# Minibinder swaps against the immunity protein CdiI

The target was the immunity protein CdiI from Burkholderiales.

Target sequence: MKLTPEAAIEVCERAAKRGLLVSRIEGGIWRNPGFEARIDCIWDGAEPPLDAKAAHENNLIAIEFIRSEFPEHDTFIITMLPITGRA

Starting binder sequence: HKYPAAEAEAKVVVEEDKNGNYTLSFRADLYFEEGGEKSEAIFAITAKASTRKEAREVLKSILALAEFIAEVVDAKEVEEAIEETKRLIEEFQ

Here is the predicted structure of the unmutated complex.
Amino acid sequence: MKLTPEAAIEVCERAAKRGLLVSRIEGGIWRNPGFEARIDCIWDGAEPPLDAKAAHENNLIAIEFIRSEFPEHDTFIITMLPITGRA
Amino acid sequence: HKYPAAEAEAKVVVEEDKNGNYTLSFRADLYFEEGGEKSEAIFAITAKASTRKEAREVLKSILALAEFIAEVVDAKEVEEAIEETKRLIEEFQ
């Protein structure tokens, strides 16, 4: 089992309970130094404002995206917003 | 059980413009390596606030995310960002 997707998935699962929404995921391939972004590995989430249930459902879809793109993409930038929020 | 990070960086930044508007950002960059396989997770929040009360609420969201990361990932840098975020929350009370 790969560790990075599970850690990111677990954080995403917990985030909805505290009013955090996954607004965007950018996947890529880690390179040292630096991150090589892949434009074909971008997911955009729902836009706030949302209630907690909608945020949870959104974050579950984000988790499925991470799972589906790993291991071909081994680096994920996960951008979150408050469910009430402004970017 | 926590996932050990091979390397980590974590930072919270608060910027105030001349009109009293705030830009608040958090970034945690976590590197993992196991059995020759490498991977990276980057968590970020960027938000704007027009009052100190609103900025404090954004900081509480940042703290919640950082604390969730710390429950999952073993990284000293995340713990340090948690303490800095707590300090900033007190500053904005």
């Amino acid at each position: 089992m790969k560790l990075t997707p599970e850690a990111a998935i677990e954080v995403c699962e917990r985030a909805a309970k505290r009013g955090l929404l996954v607004s965007r995921i950018e996947g890529g391939i880690w390179r040292n130094p630096g991150f090589e972004a892949r434009i074909d590995c971008i997911w955009d989430g729902a836009e706030p404002p949302l209630d907690a249930k909608a945020a949870h459902e959104n974050n579950l879809i984000a988790i499925e995206f991470i799972r589906s793109e790993f291991p071909e993409h081994d680096t994920f930038i996960i951008t979150m917003l408050p469910i009430t929020g402004r970017a | 059980h926590k996932y050990p990070a091979a390397e980590a960086e974590a930072k919270v930044v608060v910027e105030e413009d001349k009109n009293g508007n705030y830009t608040l950002s958090f970034r945690a960059d976590l590197y993992f390596e196991e059995g020759g396989e490498k991977s990276e997770a980057i968590f970020a929040i960027t938000a704007k606030a027009s009052t100190r009360k609103e900025a404090r609420e954004v900081l509480k969201s940042i703290l919640a995310l950082a604390e969730f990361i710390a429950e999952v990932v073993d990284a000293k840098e995340v713990e340090e960002a948690i303490e800095e975020t707590k300090r900033l929350i007190e500053e904005f009370q």

All structures and outcomes here were computed, and none was tested by experiment.

## p.Ser39Tyr + p.Phe43Val + p.Lys48Tyr

In the p.Ser39Tyr + p.Phe43Val + p.Lys48Tyr design, predicted recognition of the target was poorer than in the starting binder. Binder Ser39 had hydrogen-bonded to target Thr4, and binder Phe43 had rested on target Ala8, Val11, Ile78 and Met80, while binder Lys48 was peripheral. The new complex could not be modelled reliably. Crowding at position 39 or lost nonpolar bulk at 43 may have been responsible.

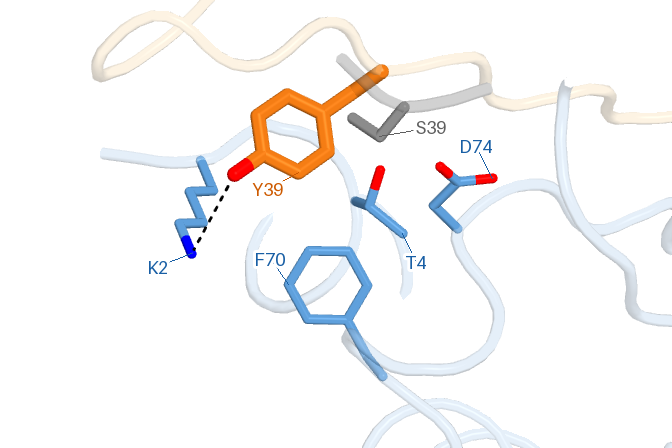
The p.Ser39Tyr swap, with the old side chain in gray, the new one in orange, and target Lys2, Thr4, Phe70 and Asp74 in blue. Each close-up shows one of several predicted models, with close polar atoms joined by dashes; the description keeps to bonds found in a majority of the models.

## p.Phe43Trp

Applied to the starting binder, p.Phe43Trp yielded equivalent predicted binding. Tryptophan still covered target Ala8, Val11 and Ile78, though no longer Met80, suggesting that this nonpolar patch had room for a larger ring. The swap was not kept.

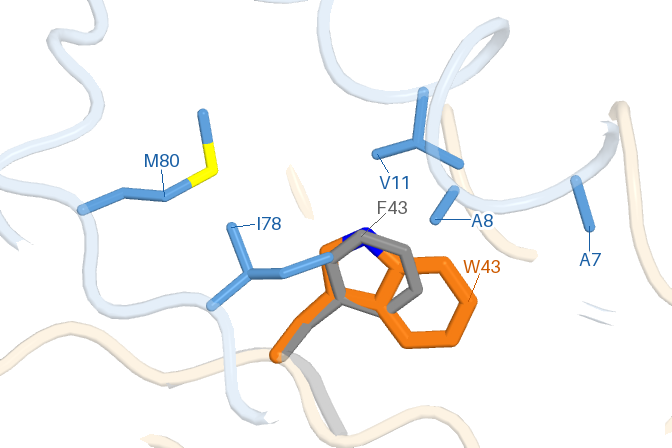
The p.Phe43Trp swap beside target Ala8, Val11, Ile78 and Met80.

## p.Phe32Ser + p.Glu40Leu + p.Ser61Ile

The binder received p.Phe32Ser + p.Glu40Leu + p.Ser61Ile, and predicted binding declined. Binder Phe32 had leaned on target Thr4, binder Glu40 had lain against target Trp30 and Thr75, and binder Ser61 had only grazed the target. No dependable binding arrangement emerged, so the cause remained unclear.

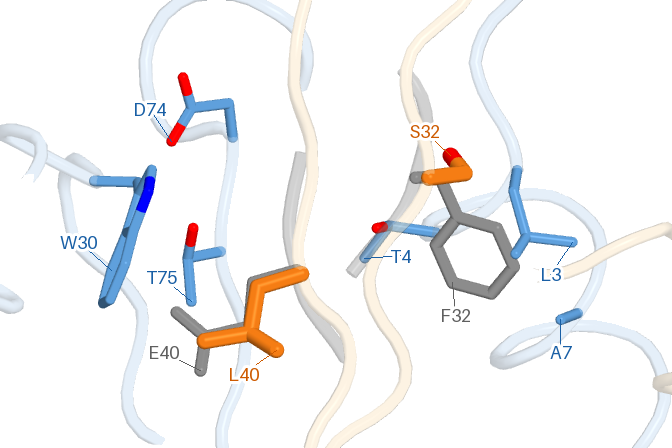
The p.Glu40Leu and p.Phe32Ser swaps with target Thr4, Trp30, Asp74 and Thr75.

## p.Lys38Tyr

After p.Lys38Tyr, predicted affinity held. Both side chains, on the binder's third strand, lay against target Trp30. Nearby, binder Glu40 lost its contact with that tryptophan and its backbone hydrogen bond to target Asp74, perhaps offsetting any benefit of the new ring. The starting binder remained the running best.

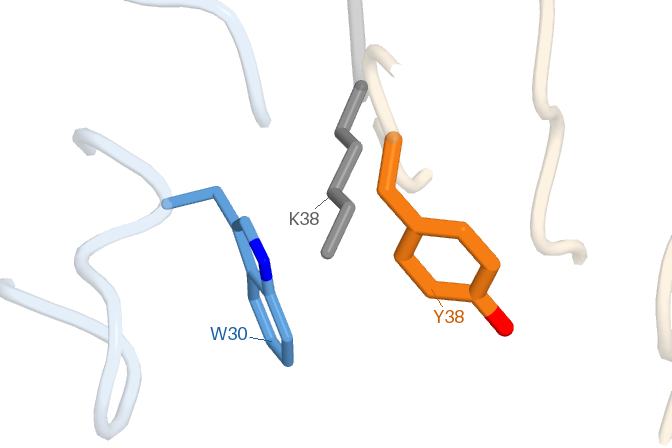
The p.Lys38Tyr swap next to target Trp30.

## p.Glu40Ala

With p.Glu40Ala, the binder was predicted to bind far more avidly. This third-strand position paired with target Asp74 and Phe76 through backbone hydrogen bonds. Alanine kept those bonds and the contact with target Thr75, while giving up Trp30. Removing a long, acidic side chain near target Asp74 plausibly made the strand pairing less costly. This design became the running best.

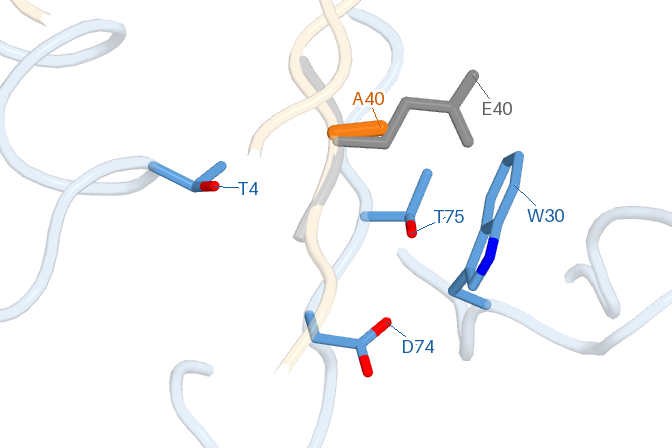
The p.Glu40Ala swap among target Thr4, Trp30, Asp74 and Thr75.

## p.Glu34Ser + p.Ile45Tyr + p.Phe68Arg

In the p.Glu34Ser + p.Ile45Tyr + p.Phe68Arg design, modelled recognition was poorer than in the running best. Binder position 34 lost only a marginal contact, and binder Tyr45 extended from target Met80 to Leu81 and Pro82. On the binder's helix, Arg68 lost the phenylalanine's contact with target Ala15 and brought positive charge close to target Arg18. Repulsion was a plausible cause, though it was not tested alone.

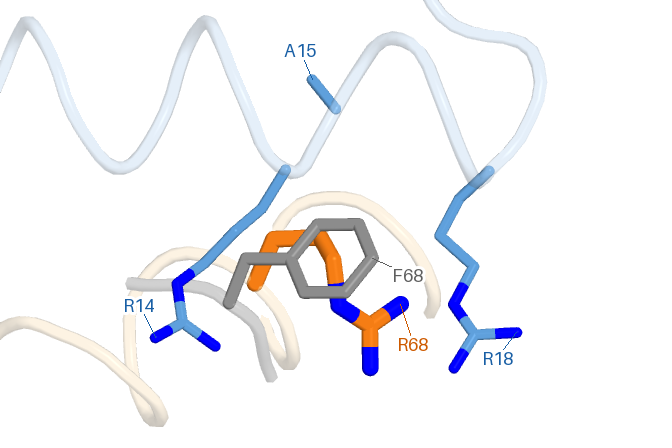
The p.Phe68Arg swap facing target Arg14, Ala15 and Arg18.

## p.Ala40Phe + p.Ile42Val + p.Ala47Asp

Applied together, p.Ala40Phe + p.Ile42Val + p.Ala47Asp yielded a far looser predicted binder. Binder Ala40 and Ile42 had both paired with the target's strand, whereas binder Ala47 had only brushed target Arg86. A bulky ring at position 40 may have disrupted the pairing, but without a reliable model of the complex no swap could be singled out.

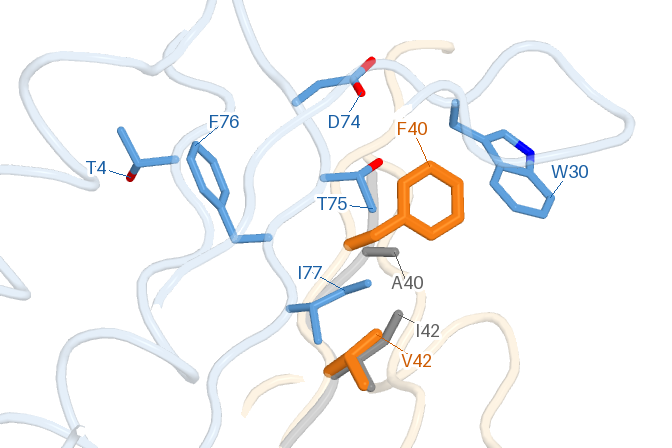
The p.Ala40Phe and p.Ile42Val swaps with target Trp30, Asp74, Thr75, Phe76 and Ile77.

## p.Tyr3Met

The p.Tyr3Met swap was made, with essentially no change in predicted binding. From a binder loop, methionine met target Leu3, Glu6 and Ala7 as tyrosine had, so a ring seemed unnecessary there. Binder Ala64 lost touch with target Arg18. The swap was not carried forward.

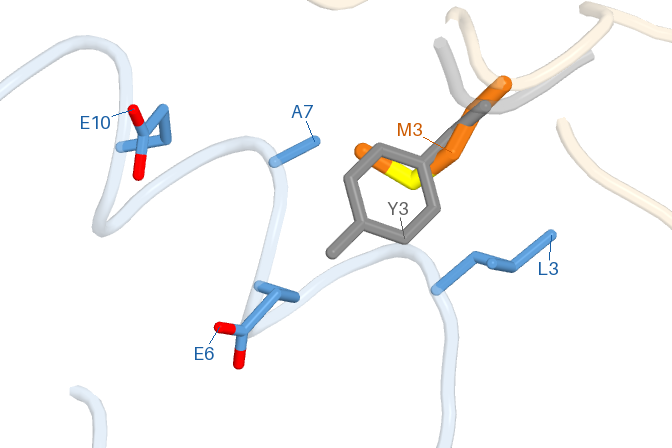
The p.Tyr3Met swap near target Leu3, Glu6, Ala7 and Glu10.

## p.Ile69Tyr

As a result of p.Ile69Tyr, predicted affinity fell sharply. Ile69, on the binder's helix, had sat against target Val11, and with tyrosine the binder could not be placed with confidence. The larger, polar-tipped ring probably did not fit this nonpolar space.

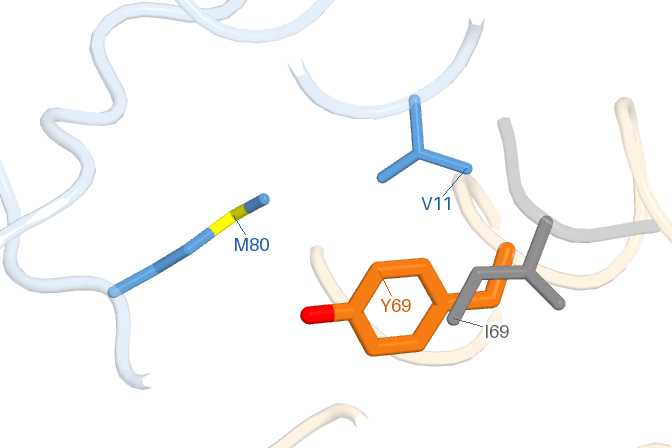
The p.Ile69Tyr swap with target Val11 and Met80.

## p.Phe32Val

With p.Phe32Val, the binder was expected to bind far less avidly. Phe32 had reached from the binder's second strand to target Thr4, but valine made no lasting contact, and binder Ser39 also came away from target Asp74. The ring's reach appeared to support this end of the interface.

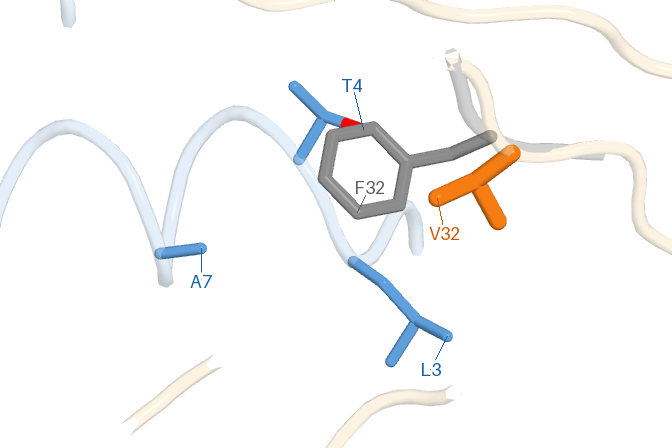
The p.Phe32Val swap with target Leu3, Thr4 and Ala7.

## p.Ile42Leu

In the p.Ile42Leu design, predicted recognition was poorer than in the running best. Leucine kept the backbone hydrogen bonds to target Phe76 and Ile78 and still touched Ile77, so the contacts did not explain the decline. Isoleucine's general preference for strands may have mattered.

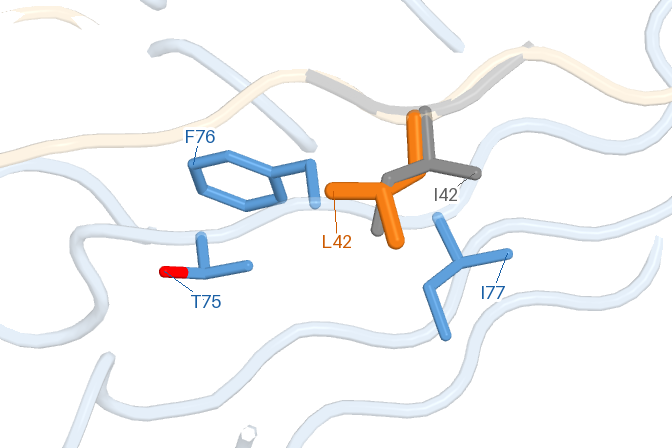
The p.Ile42Leu swap alongside target Thr75, Phe76 and Ile77.

## p.Phe68Leu

Applied to the running best, p.Phe68Leu yielded a far tighter predicted binder. Leucine retained target Arg14, Ala15 and Arg18 and also reached Val11. Binder Ser61 and Leu65 gained contacts with target Pro82 and Leu20, respectively, and binder Glu71 formed a salt bridge to target Arg18, although binder Ala64 and Ile69 lost their contacts. The smaller side chain seemingly let the helix settle more favorably. It joined p.Glu40Ala in the running best.

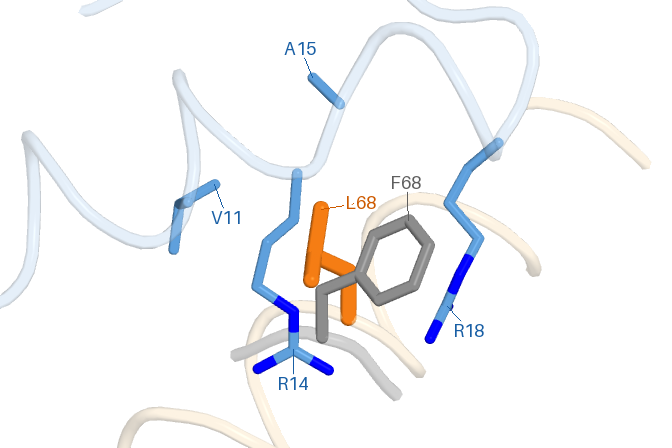
The p.Phe68Leu swap facing target Val11, Arg14, Ala15 and Arg18.

## p.Val58Asp

The binder received p.Val58Asp, and predicted binding stayed about the same. Valine at this helix position had no stable partner on the target, whereas aspartate formed a salt bridge with target Arg86. Such a pair on a terminal loop may be worth little, since water competes for both charges. The swap was not kept.

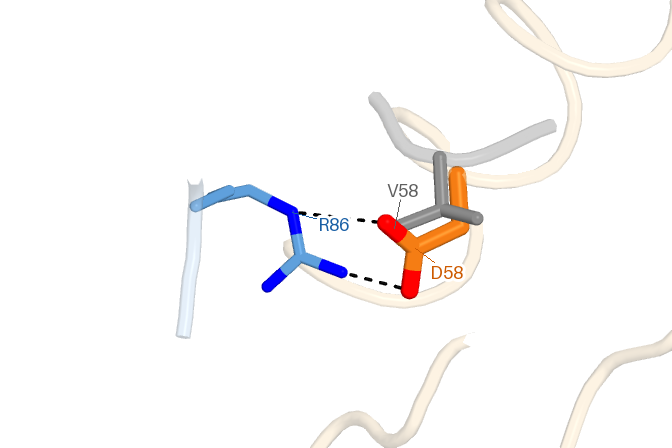
The p.Val58Asp swap near target Arg86.

## p.Phe43Tyr + p.Ala44Val + p.Leu68Glu

After p.Phe43Tyr + p.Ala44Val + p.Leu68Glu, computed affinity held. Binder Tyr43 touched target Val11 and Ile78 but not Ala8 or Met80, and binder Val44 preserved the backbone pairing. Binder Glu68 gave up target Val11 and Ala15 and took over the salt bridges to Arg14 and Arg18 from binder Glu71. Charge pairing may have balanced the lost packing. The running best stood.

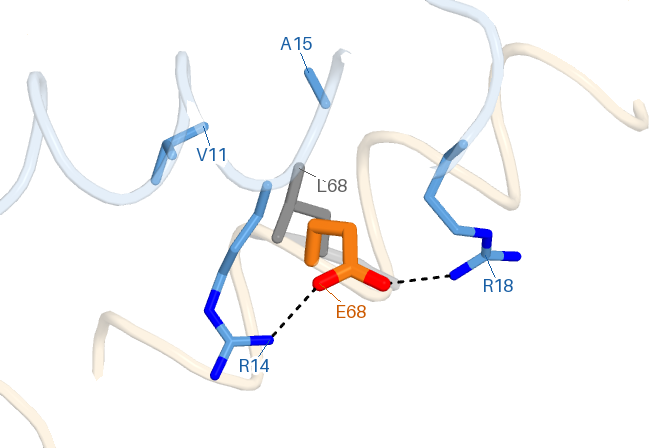
The p.Leu68Glu swap with target Val11, Arg14, Ala15 and Arg18.

## p.Val58Arg

With p.Val58Arg, the binder was expected to bind much as before. Arginine placed a like charge near target Arg86. Since neither charge at position 58 shifted the outcome, this edge of the interface probably contributed little. Valine stayed.

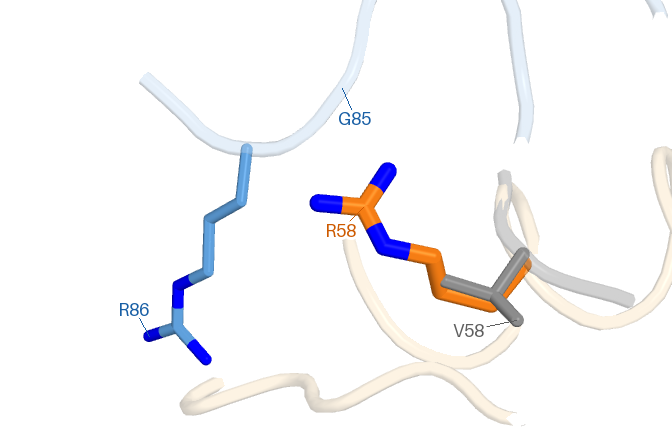
The p.Val58Arg swap near target Gly85 and Arg86.

## p.Tyr31Val + p.Ile45Met + p.Ala47Leu

In the p.Tyr31Val + p.Ile45Met + p.Ala47Leu design, predicted recognition improved over the running best. Binder Val31 still touched target Trp30. Binder Met45 kept target Met80 and added Leu81 and Pro82, which binder Leu47 also reached where alanine had not. Broader nonpolar coverage was a plausible reason, though no swap was isolated. All three were carried forward.

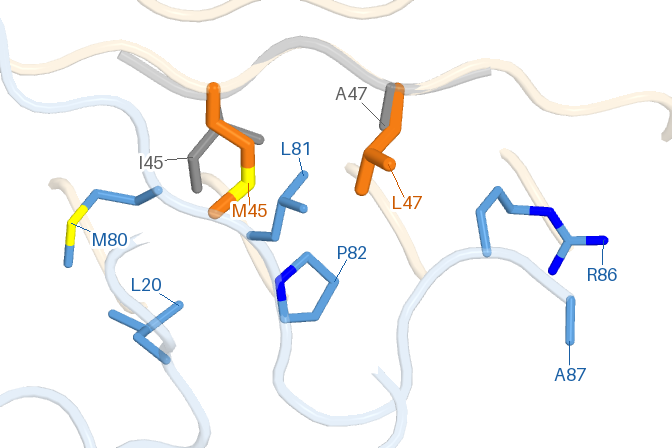
The p.Ile45Met and p.Ala47Leu swaps with target Leu20, Met80, Leu81 and Pro82.

## p.Val31Ile

Applied to this binder, p.Val31Ile yielded predicted binding equivalent to the running best. Either residue on the second strand rested against target Trp30, and the extra carbon brought no new partner. Valine was retained.

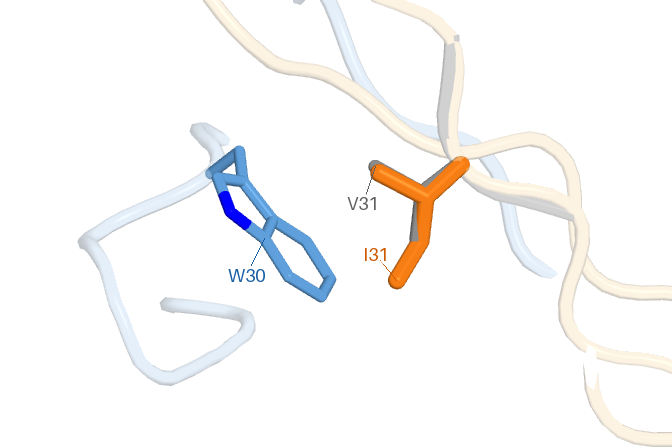
The p.Val31Ile swap beside target Trp30.

## p.Thr46Tyr

The p.Thr46Tyr swap was made, and modelled binding was essentially unchanged. Both side chains on the third strand merely skimmed target Leu81, so the ring apparently found little to cover. Binder Phe43 regained target Ala8 without evident benefit, and the swap was not kept.

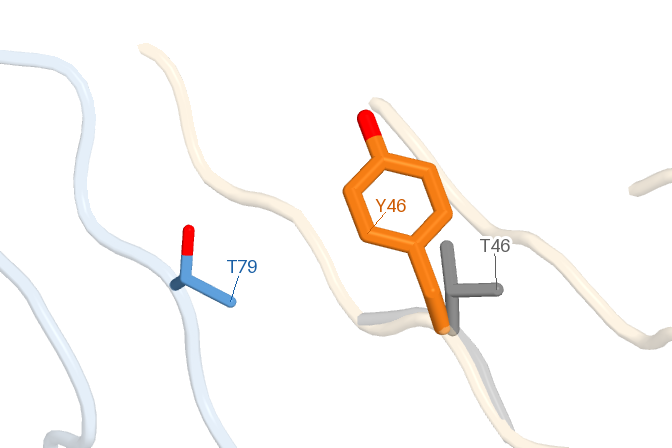
The p.Thr46Tyr swap with target Thr79.

## p.Leu65Phe

After p.Leu65Phe, predicted affinity held. From the helix, phenylalanine met target Leu20 and Met80 as leucine had, suggesting that either nonpolar shape suited this patch. A new salt bridge between binder Glu67 and target Arg18 brought no clear gain, and leucine stayed.

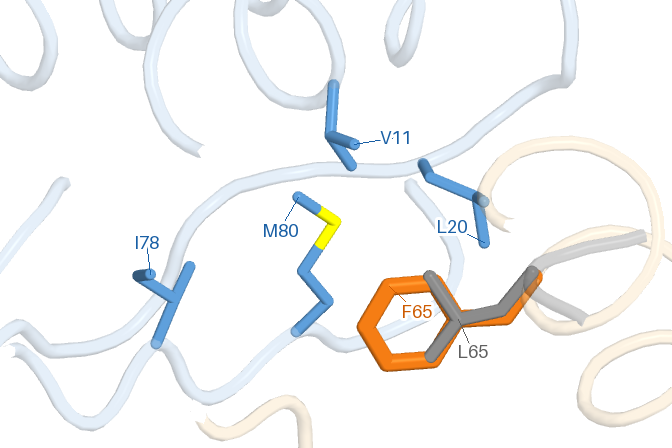
The p.Leu65Phe swap among target Val11, Leu20, Ile78 and Met80.

## p.Tyr31Val + p.Glu40Ala + p.Ile45Met + p.Ala47Leu + p.Phe68Leu

The best design overall carried these five swaps. Its interface was modelled with confidence, and its predicted binding was far better than that of the starting binder.

Final sequence: HKYPAAEAEAKVVVEEDKNGNYTLSFRADLVFEEGGEKSAAIFAMTLKASTRKEAREVLKSILALAELIAEVVDAKEVEEAIEETKRLIEEFQ

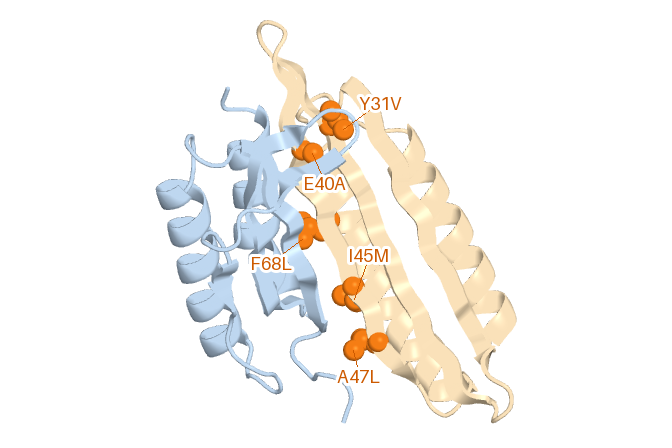
The whole final complex, with the target in pale blue, the binder in pale orange and side chains that differ from the start as orange spheres.

## What the predictions favored against CdiI

The predictions favored a binder strand paired with the target's strand through the backbones of binder positions 40, 42 and 44. Alanine did best at 40, and isoleucine outperformed leucine at 42. Aromatic residues at binder position 43 suited target Val11 and Ile78. Binder Met45 and Leu47, introduced together with Val31, extended the nonpolar contact to target Leu81 and Pro82. At the other end, binder Phe32 was favored for its reach to target Thr4.

On the binder's helix, leucine at 68 was much preferred to phenylalanine, and glutamate was tolerated there in combination. Acidic residues such as binder Glu71 complemented target Arg14 and Arg18, while leucine or phenylalanine at binder position 65 covered target Leu20 and Met80.

The predictions argued against shrinking binder Phe32 or putting tyrosine at 69. Bulky residues at 39 or 40, valine at 43 and arginine at 68 were also suspect, though each appeared only alongside other swaps. Adding charge near target Arg86 offered no predicted advantage.